Researcher: A tryptophan on a loop, flanked by a leucine and an arginine, marks this site on the NadR/Ttd14 AAA domain-containing protein from Blastomonas.

The target sequence is: MILTLEGAPATGKSFLANALVAKGATRIAEVNELWRRPNEEAPTWYLRRQLDRYAIARAAQTADAVLDGDCLQPIWFGWLYPDRVGQNWRYAVRFFRDNVASWGLPDQFVLLHVPEAVRVQRERARSLQSGRSAARAQEKADKYATMAQNLALWFEAMNSAFPGLVSVLDCRLAPAEDFPFAQAALTAPCHRAFLDWAEDWLANHQPVGSPGI

The starting design, a 73-residue minibinder, is: MRRRFRFRRDPDGQYMSLLEFFHEYPGDADPEEVAADLYQYLKEIAPDGADETEWYLLMQPLGQRHYPDFRFR

This is the structural model for those sequences.
Amino acid sequence: MILTLEGAPATGKSFLANALVAKGATRIAEVNELWRRPNEEAPTWYLRRQLDRYAIARAAQTADAVLDGDCLQPIWFGWLYPDRVGQNWRYAVRFFRDNVASWGLPDQFVLLHVPEAVRVQRERARSLQSGRSAARAQEKADKYATMAQNLALWFEAMNSAFPGLVSVLDCRLAPAEDFPFAQAALTAPCHRAFLDWAEDWLANHQPVGSPGI
Amino acid sequence: MRRRFRFRRDPDGQYMSLLEFFHEYPGDADPEEVAADLYQYLKEIAPDGADETEWYLLMQPLGQRHYPDFRFR
């Protein structure tokens, strides 16, 4: 199976990914962990790295491959933070339409969730341990508050459109080592149907909060 | 004679995808040469202090889908 893990910072995504590796899964790290960004980054450079991550996941010889971060992240991240990526989410959708042979959907998306108070507490603790001031630690924790909310909106909408494609995992204490993934019971949408839905949904919804306004 | 590989394809200096990389080679290419070229490409774009063991584990199966005798070093 190919699983995609997503969640706001400090939800336990890396801890779950490592637990799955301990059970024999292949972990595919995020782009910035696997590749150094070039000094002169072409507009499709990051998008091509996401194609590479999917190709690696498909080629994995283990029973499970875990994408630690969504290969389609440029779509929803570009929607959420249009000023950070230097291109709008429509550009990312067009790129994936033009490259349908080079990517696919996971068998399941796993959205990691914790109550916001727990997430903020964890993020502050991590930031303080890395040497940030209390003010900077709080600023960073606040930065990601809208990310968690908007990820929930996006994946909830996705699961409503394609029932069973998304599982939500509660990570308050520890990742569930034995959490029940749906067996490949989901009839995954074709690439065109997924991108048509995404384009329509994103065109008709704005991120809640401030970061994309 | 070994062909020199250029891992930037387009005029704006964009690095190719891994699928594009493997498609640059003929079907009868030497898998050892392909693997050596891929290793040099990844050394150029890998983060400082990257774990070469992680790269080996990730790239070995992908190379073998294109060349059965592919061995990433």
């Amino acid at each position: 199976m190919i699983l995609t893990l997503e969640g706001a910072p400090a939800t336990g995504k890396s801890f779950l990914a490592n637990a799955l590796v301990a059970k024999g899964a292949t972990r595919i790290a995020e782009v910035n962990e696997l590749w150094r960004r070039p000094n002169e980054e072409a507009p499709t450079w990051y998008l091509r790295r996401q194609l590479d991550r999917y190709a690696i996941a498909r080629a994995a010889q283990t029973a499970d491959a875990v994408l630690d971060g969504d290969c389609l992240q440029p779509i929803w991240f570009g929607w959420l933070y249009p000023d950070r990526v230097g291109q709008n989410w429509r550009y990312a959708v067009r790129f994936f339409r033009d490259n349908v042979a080079s990517w696919g959907l996971p068998d399941q998306f796993v959205l990691l969730h914790v109550p916001e108070a727990v997430r903020v507490q964890r993020e502050r603790a991590r930031s303080l341990q890395s040497g940030r001031s209390a003010a900077r630690a709080q600023e960073k924790a606040d930065k990601y508050a809208t990310m968690a909310q908007n990820l929930a909106l996006w994946f909830e909408a996705m699961n409503s459109a394609f029932p069973g494609l998304v599982s939500v995992l509660d990570c308050r204490l520890a990742p569930a080592e034995d959490f029940p993934f749906a067996q490949a019971a989901l009839t995954a949408p074709c690439h065109r149907a997924f991108l048509d839905w995404a384009e329509d949904w994103l065109a008709n919804h704005q991120p809640v909060g401030s970061p994309g306004i | 004679m070994r062909r020199r590989f250029r891992f930037r394809r387009d005029p704006d200096g964009q690095y190719m995808s891994l699928l594009e990389f493997f498609h640059e080679y003929p079907g009868d290419a030497d898998p050892e040469e392909v693997a050596a070229d891929l290793y040099q490409y990844l050394k150029e774009i890998a983060p400082d202090g990257a774990d070469e063991t992680e790269w080996y584990l990730l790239m070995q199966p992908l190379g073998q889908r294109h060349y059965p005798d592919f061995r990433f070093r």

Modeller: All structures and binding effects here are computed, and none has been checked by experiment.

Researcher: What happens on changing binder Pro47 to Ser, in the loop after helix 2?

Modeller: That design is a much poorer predicted binder. Proline rests against target Leu34 and Trp35, whereas the serine variant has no reliable placement. Serine is polar and more flexible, so it may sacrifice both nonpolar contact and loop shape.

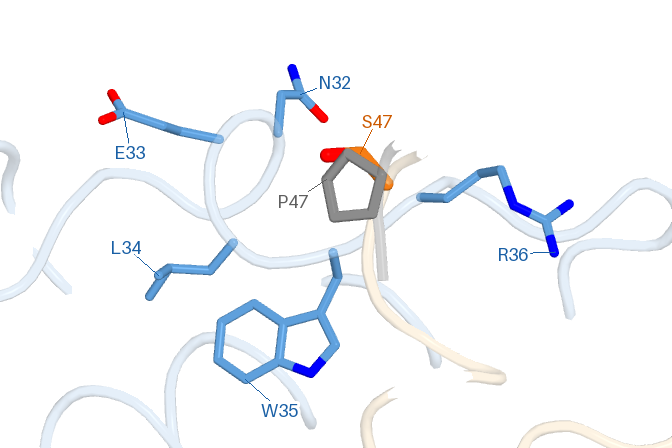
Binder Pro47 to Ser is overlaid on the earlier pose near target Leu34 and Trp35, with the old side chain gray, the new one orange and target residues blue. Here and below, any dashes link polar atoms that lie close in one sampled model; some don't hold up in repeat predictions, and the text doesn't count them.

Researcher: And Gln64 to His, in helix 3?

Modeller: It is predicted to destabilize the complex greatly. Glutamine hydrogen-bonds to target Gln61, and with histidine the binding arrangement becomes uncertain. Histidine can form hydrogen bonds too, but its ring may not reproduce the amide's reach and angle.

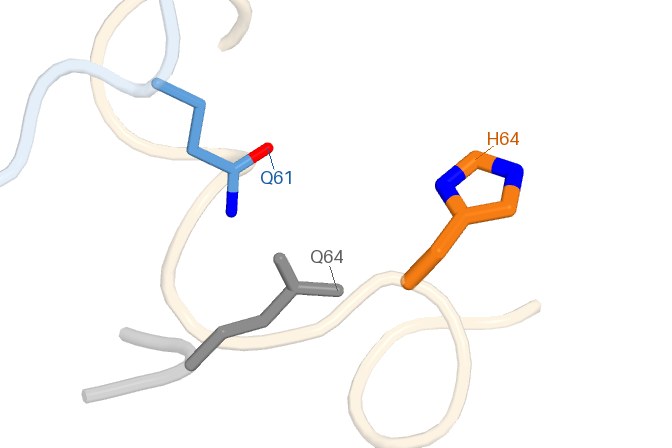
Binder Gln64 to His is overlaid on the earlier pose beside target Gln61.

Researcher: What about Leu19 to Ile, Glu44 to Asp and Gln64 to Glu together?

Modeller: The result is a far poorer predicted binder, so the starting design stays. There, Leu19 in helix 1 touches target Ser102, Glu44 in helix 2 has a backbone hydrogen bond to target Arg36, and Gln64 bonds to target Gln61. The variant cannot be placed with confidence, and no single change can be blamed.

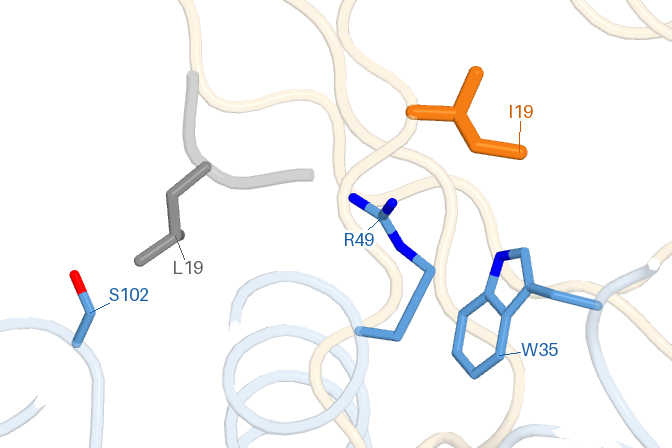
Binder Leu19 to Ile is overlaid on the earlier pose with target Trp35, Arg49 and Ser102.

Researcher: How does Ala46 to Lys fare, in the loop after helix 2?

Modeller: It gives a better predicted binder and becomes the best design so far. Alanine only grazes target Leu34 and Arg36, while lysine makes a backbone hydrogen bond to Arg36. Binder Trp55 gains a hydrogen bond to the backbone of target Leu34 but loses its packing against Trp35, and binder Glu54 no longer sits near the like-charged target Glu33. The benefit may come from this resettling more than from lysine's charge.

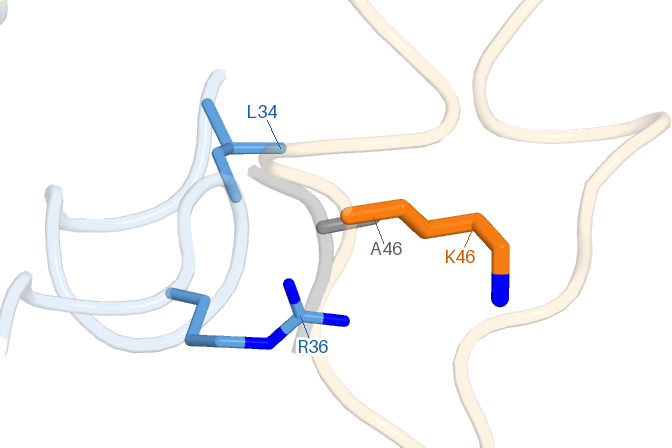
Binder Ala46 to Lys is shown with target Leu34 and Arg36.

Researcher: Keeping Lys46, what does Glu20 to Ser do in helix 1?

Modeller: It is predicted to destabilize the complex. Glutamate forms a salt bridge with target Arg48, and the short, neutral serine finds no lasting partner. Binder Tyr15 gains contact with target Trp45, apparently too little to compensate.

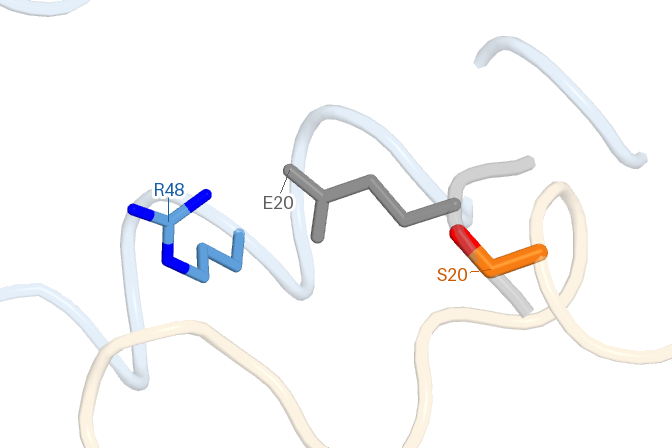
Binder Glu20 to Ser is shown beside target Arg48.

Researcher: Suppose the changes are Gln14 to Ile, Ser17 to Lys and Leu62 to Val.

Modeller: That is a much poorer predicted binder than the best design so far, with no dependable pose. In the loop before helix 1, Gln14 lies against target Pro38, Ala42 and Trp45 and hydrogen-bonds to the backbone of Glu40, which isoleucine's side chain cannot do. Binder Ser17 skims target Arg48, Arg49 and Asp52, where the arginines might repel lysine. In helix 3, valine may fall short of target Ala55 and Ala59, which Leu62 covers. Any of these could contribute.

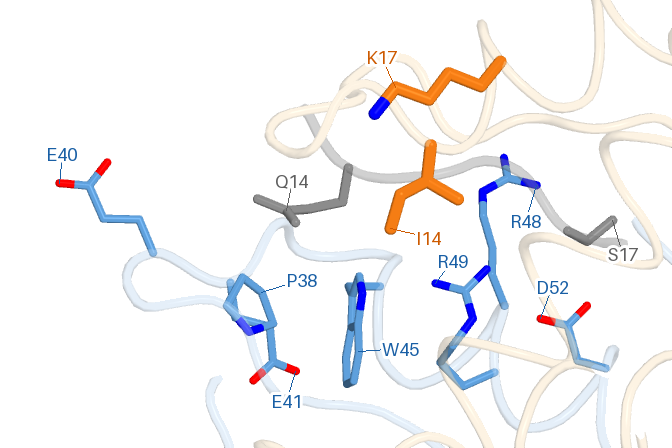
Binder Gln14 to Ile and Ser17 to Lys are overlaid on the earlier pose near target Glu40, Trp45, Arg48 and Arg49.

Researcher: And Asp12 to Ser, Glu20 to Asp and Asp48 to Gln?

Modeller: Together they are predicted to stabilize the complex, and all three carry forward. At loop position 12, aspartate has no steady partner, while serine makes a backbone hydrogen bond to target Trp45. Asp20 preserves the salt bridge to target Arg48. The binder's own residue 48, in a loop, trades a salt bridge with target Arg36 for packing against it. Binder Trp55 and Met59 also gain contact with target Trp35. This design alone cannot apportion the credit.

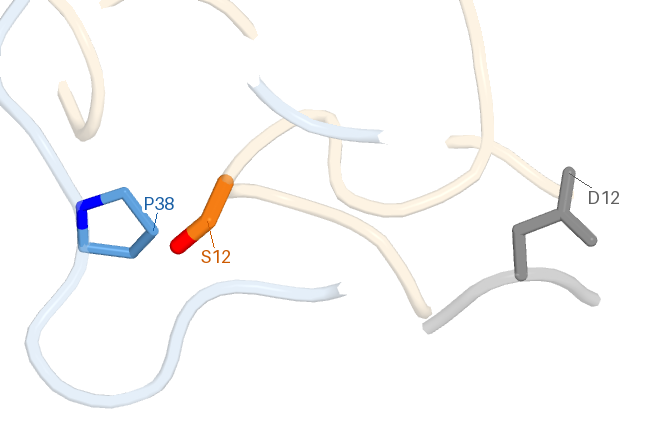
Binder Asp12 to Ser is shown near target Pro38, with the old binder overlaid on the new pose.

Researcher: What if Ser12 goes back to Asp by itself?

Modeller: The design becomes a far poorer predicted binder. Serine's bond to target Trp45 gives way to an uncertain pose. This isolates position 12 as important in the current sequence, perhaps because a small neutral residue lets the loop settle where a carboxylate cannot.

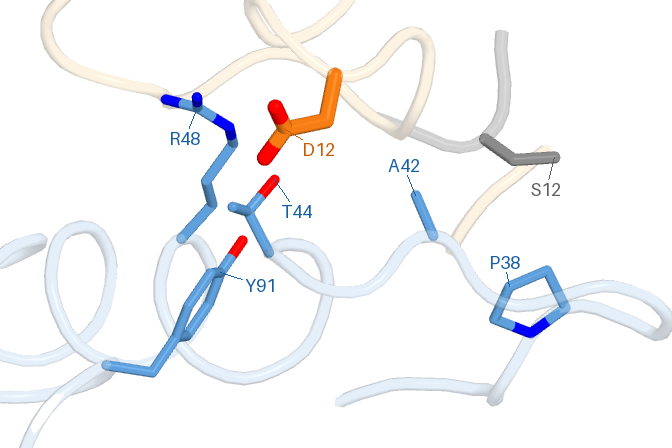
Binder Ser12 to Asp is overlaid on the earlier pose near target Pro38, Ala42, Thr44 and Arg48.

Researcher: What comes of Asp20 to Gly?

Modeller: A large destabilization is predicted. The salt bridge to target Arg48 disappears, as does the bond from binder Ser12 to target Trp45. Both acids at position 20 pair with the arginine, and neither serine nor glycine does, which suggests that charge matters. Glycine may also loosen helix 1.

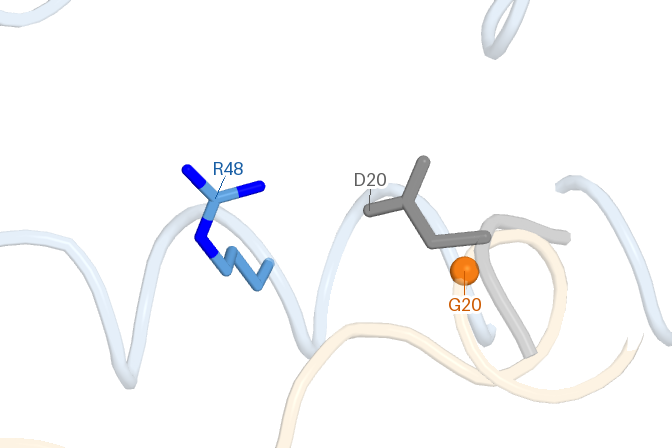
Binder Asp20 to Gly is shown beside target Arg48.

Researcher: How about Lys43 to Gln, Pro47 to Val and Pro61 to Tyr?

Modeller: They make a much poorer predicted binder, without a trustworthy placement. Lys43 in helix 2 only brushes target Arg36, but Pro47 sits against target Leu34 and Trp35, and Pro61 in helix 3 against target Ala59 and Gln61. Replacing either compact ring could spoil the fit, though the effects cannot be separated.

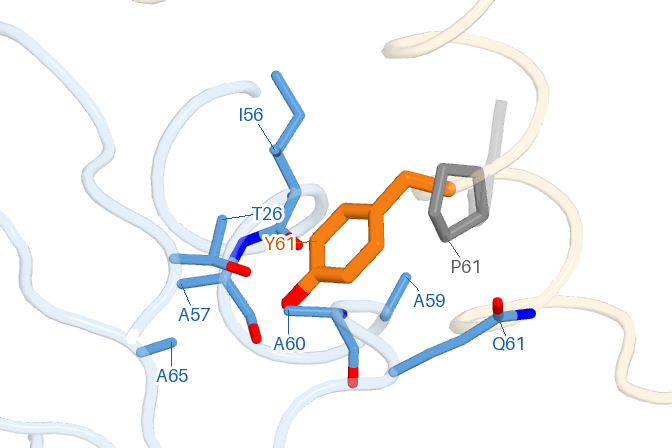
Binder Pro61 to Tyr is overlaid on the earlier pose near target Ile56, Ala59 and Gln61.

Researcher: And Trp55 to Leu, in helix 3?

Modeller: That change is predicted to destabilize the complex severely. Tryptophan lies against target Trp35 and hydrogen-bonds to the backbone of Leu34, while leucine scarcely reaches Leu34. It lacks both the broad ring and the ring's NH donor, which probably explains the loss.

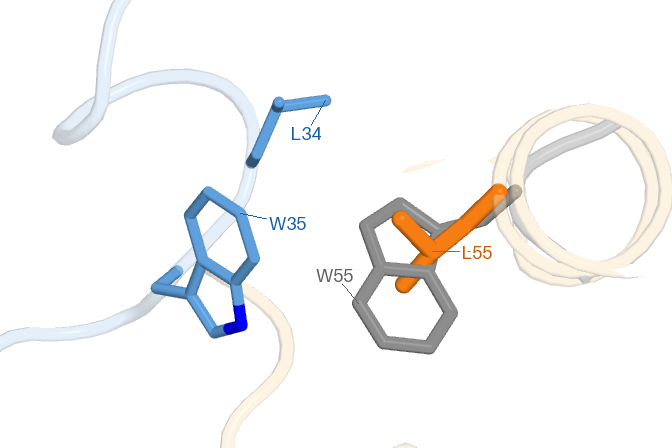
Binder Trp55 to Leu is shown with target Leu34 and Trp35.

Researcher: What do Ser17 to His, Leu19 to Trp and Arg65 to Asp give?

Modeller: A far poorer predicted binder, whose position on the target is unresolved. In the best design so far, Ser17 contacts target Leu51, and Leu19 contacts target Ala55 and Ser102, so larger rings might crowd those spots. Arg65 in helix 3 touches target Ala59 and lies near the like-charged Arg58. Reversing its charge could relieve repulsion, but no benefit shows in this combination.

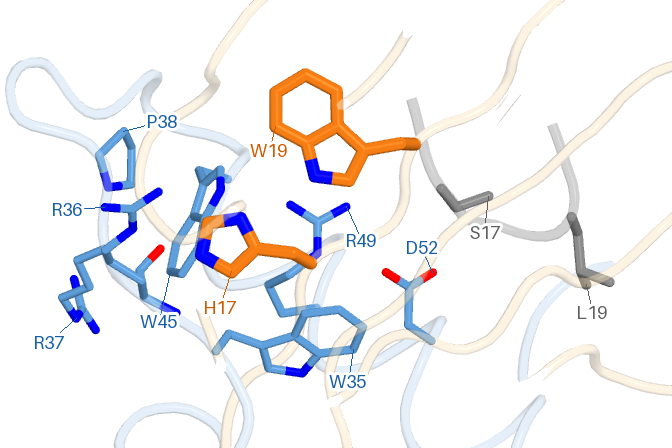
Binder Leu19 to Trp and Ser17 to His are overlaid on the earlier pose with target Trp35, Trp45, Arg49 and Asp52.

Researcher: What about Gly13 to Asn, Lys46 to Arg and Pro61 to Leu?

Modeller: These are predicted to destabilize the complex greatly, and no clear pose emerges. Beforehand, loop residue Gly13 makes a backbone hydrogen bond to target Arg49, Lys46 only lightly touches target Arg36, and Pro61 meets target Ala59 and Gln61. Losing glycine's backbone freedom or proline's compact shape may be responsible, but the arginine cannot be excluded.

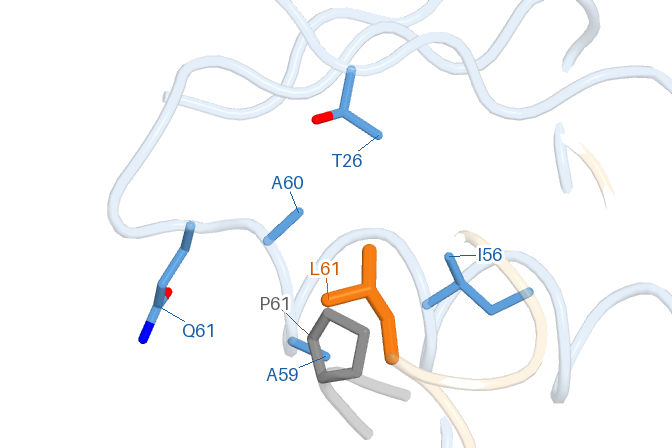
Binder Pro61 to Leu is shown with target Ile56, Ala59 and Gln61.

Researcher: How does Glu44 to Asp fare alone?

Modeller: It yields a better predicted binder and is kept. Either acid makes the backbone hydrogen bond to target Arg36, so the local contacts do not explain the gain. Elsewhere, binder Leu18 gains packing against target Ile56, possibly through a small shift. The earlier loss with Asp44 may therefore reflect its companion changes or the different background.

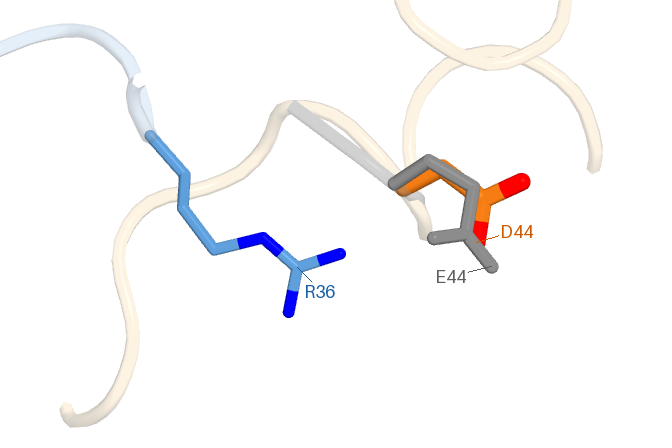
Binder Glu44 to Asp is shown beside target Arg36.

Researcher: With Asp44 in place, what does Gln14 to Phe do?

Modeller: It makes a much poorer predicted binder, with no convincing placement. Glutamine nestles against target Pro38, Glu41 and Ala42 and hydrogen-bonds to the backbones of Glu40 and Ala42. Phenylalanine, like isoleucine, has no polar side-chain group, so the amide seems to be what suits this loop.

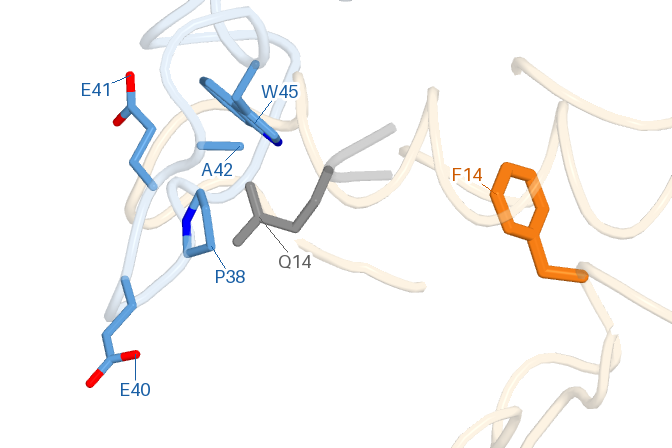
Binder Gln14 to Phe is overlaid on the earlier pose near target Pro38, Glu40, Glu41 and Ala42.

Researcher: Which design ranks highest overall?

Modeller: The one combining Asp12 to Ser, Glu20 to Asp, Glu44 to Asp, Ala46 to Lys and Asp48 to Gln. It is a far better predicted binder than the start, with a confidently modelled interface.

Its sequence is: MRRRFRFRRDPSGQYMSLLDFFHEYPGDADPEEVAADLYQYLKDIKPQGADETEWYLLMQPLGQRHYPDFRFR

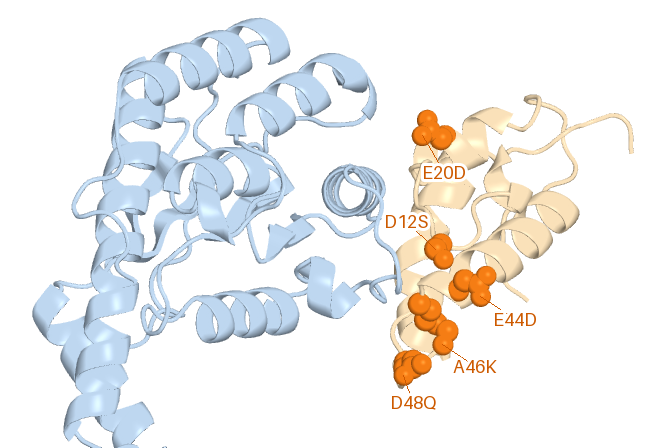
The whole final complex shows the target in pale blue and the binder in pale orange, with side chains that differ from the start as orange spheres.

Researcher: So what does this target want from a binder?

Modeller: The predictions favor covering target Leu34 and Trp35 with binder Pro47 and Trp55, while binder Asp44 and Ile45 hold target Arg36 through backbone hydrogen bonds, with lysine preferred to alanine at position 46. Around the start of helix 1, they favor a small neutral Ser12, an amide at 14 for the target's loop backbone, and an acid at 20 for target Arg48. Nonpolar binder residues Leu18, Leu19, Leu58, Met59, Pro61 and Leu62 cover target Ala55, Ile56 and Ala59, though none is varied alone, and binder Gln64 pairs with target Gln61.

They argue against aspartate at binder position 12, a hydrophobic residue at 14, losing the charge at 20, replacing Pro47, shrinking Trp55 and histidine at 64.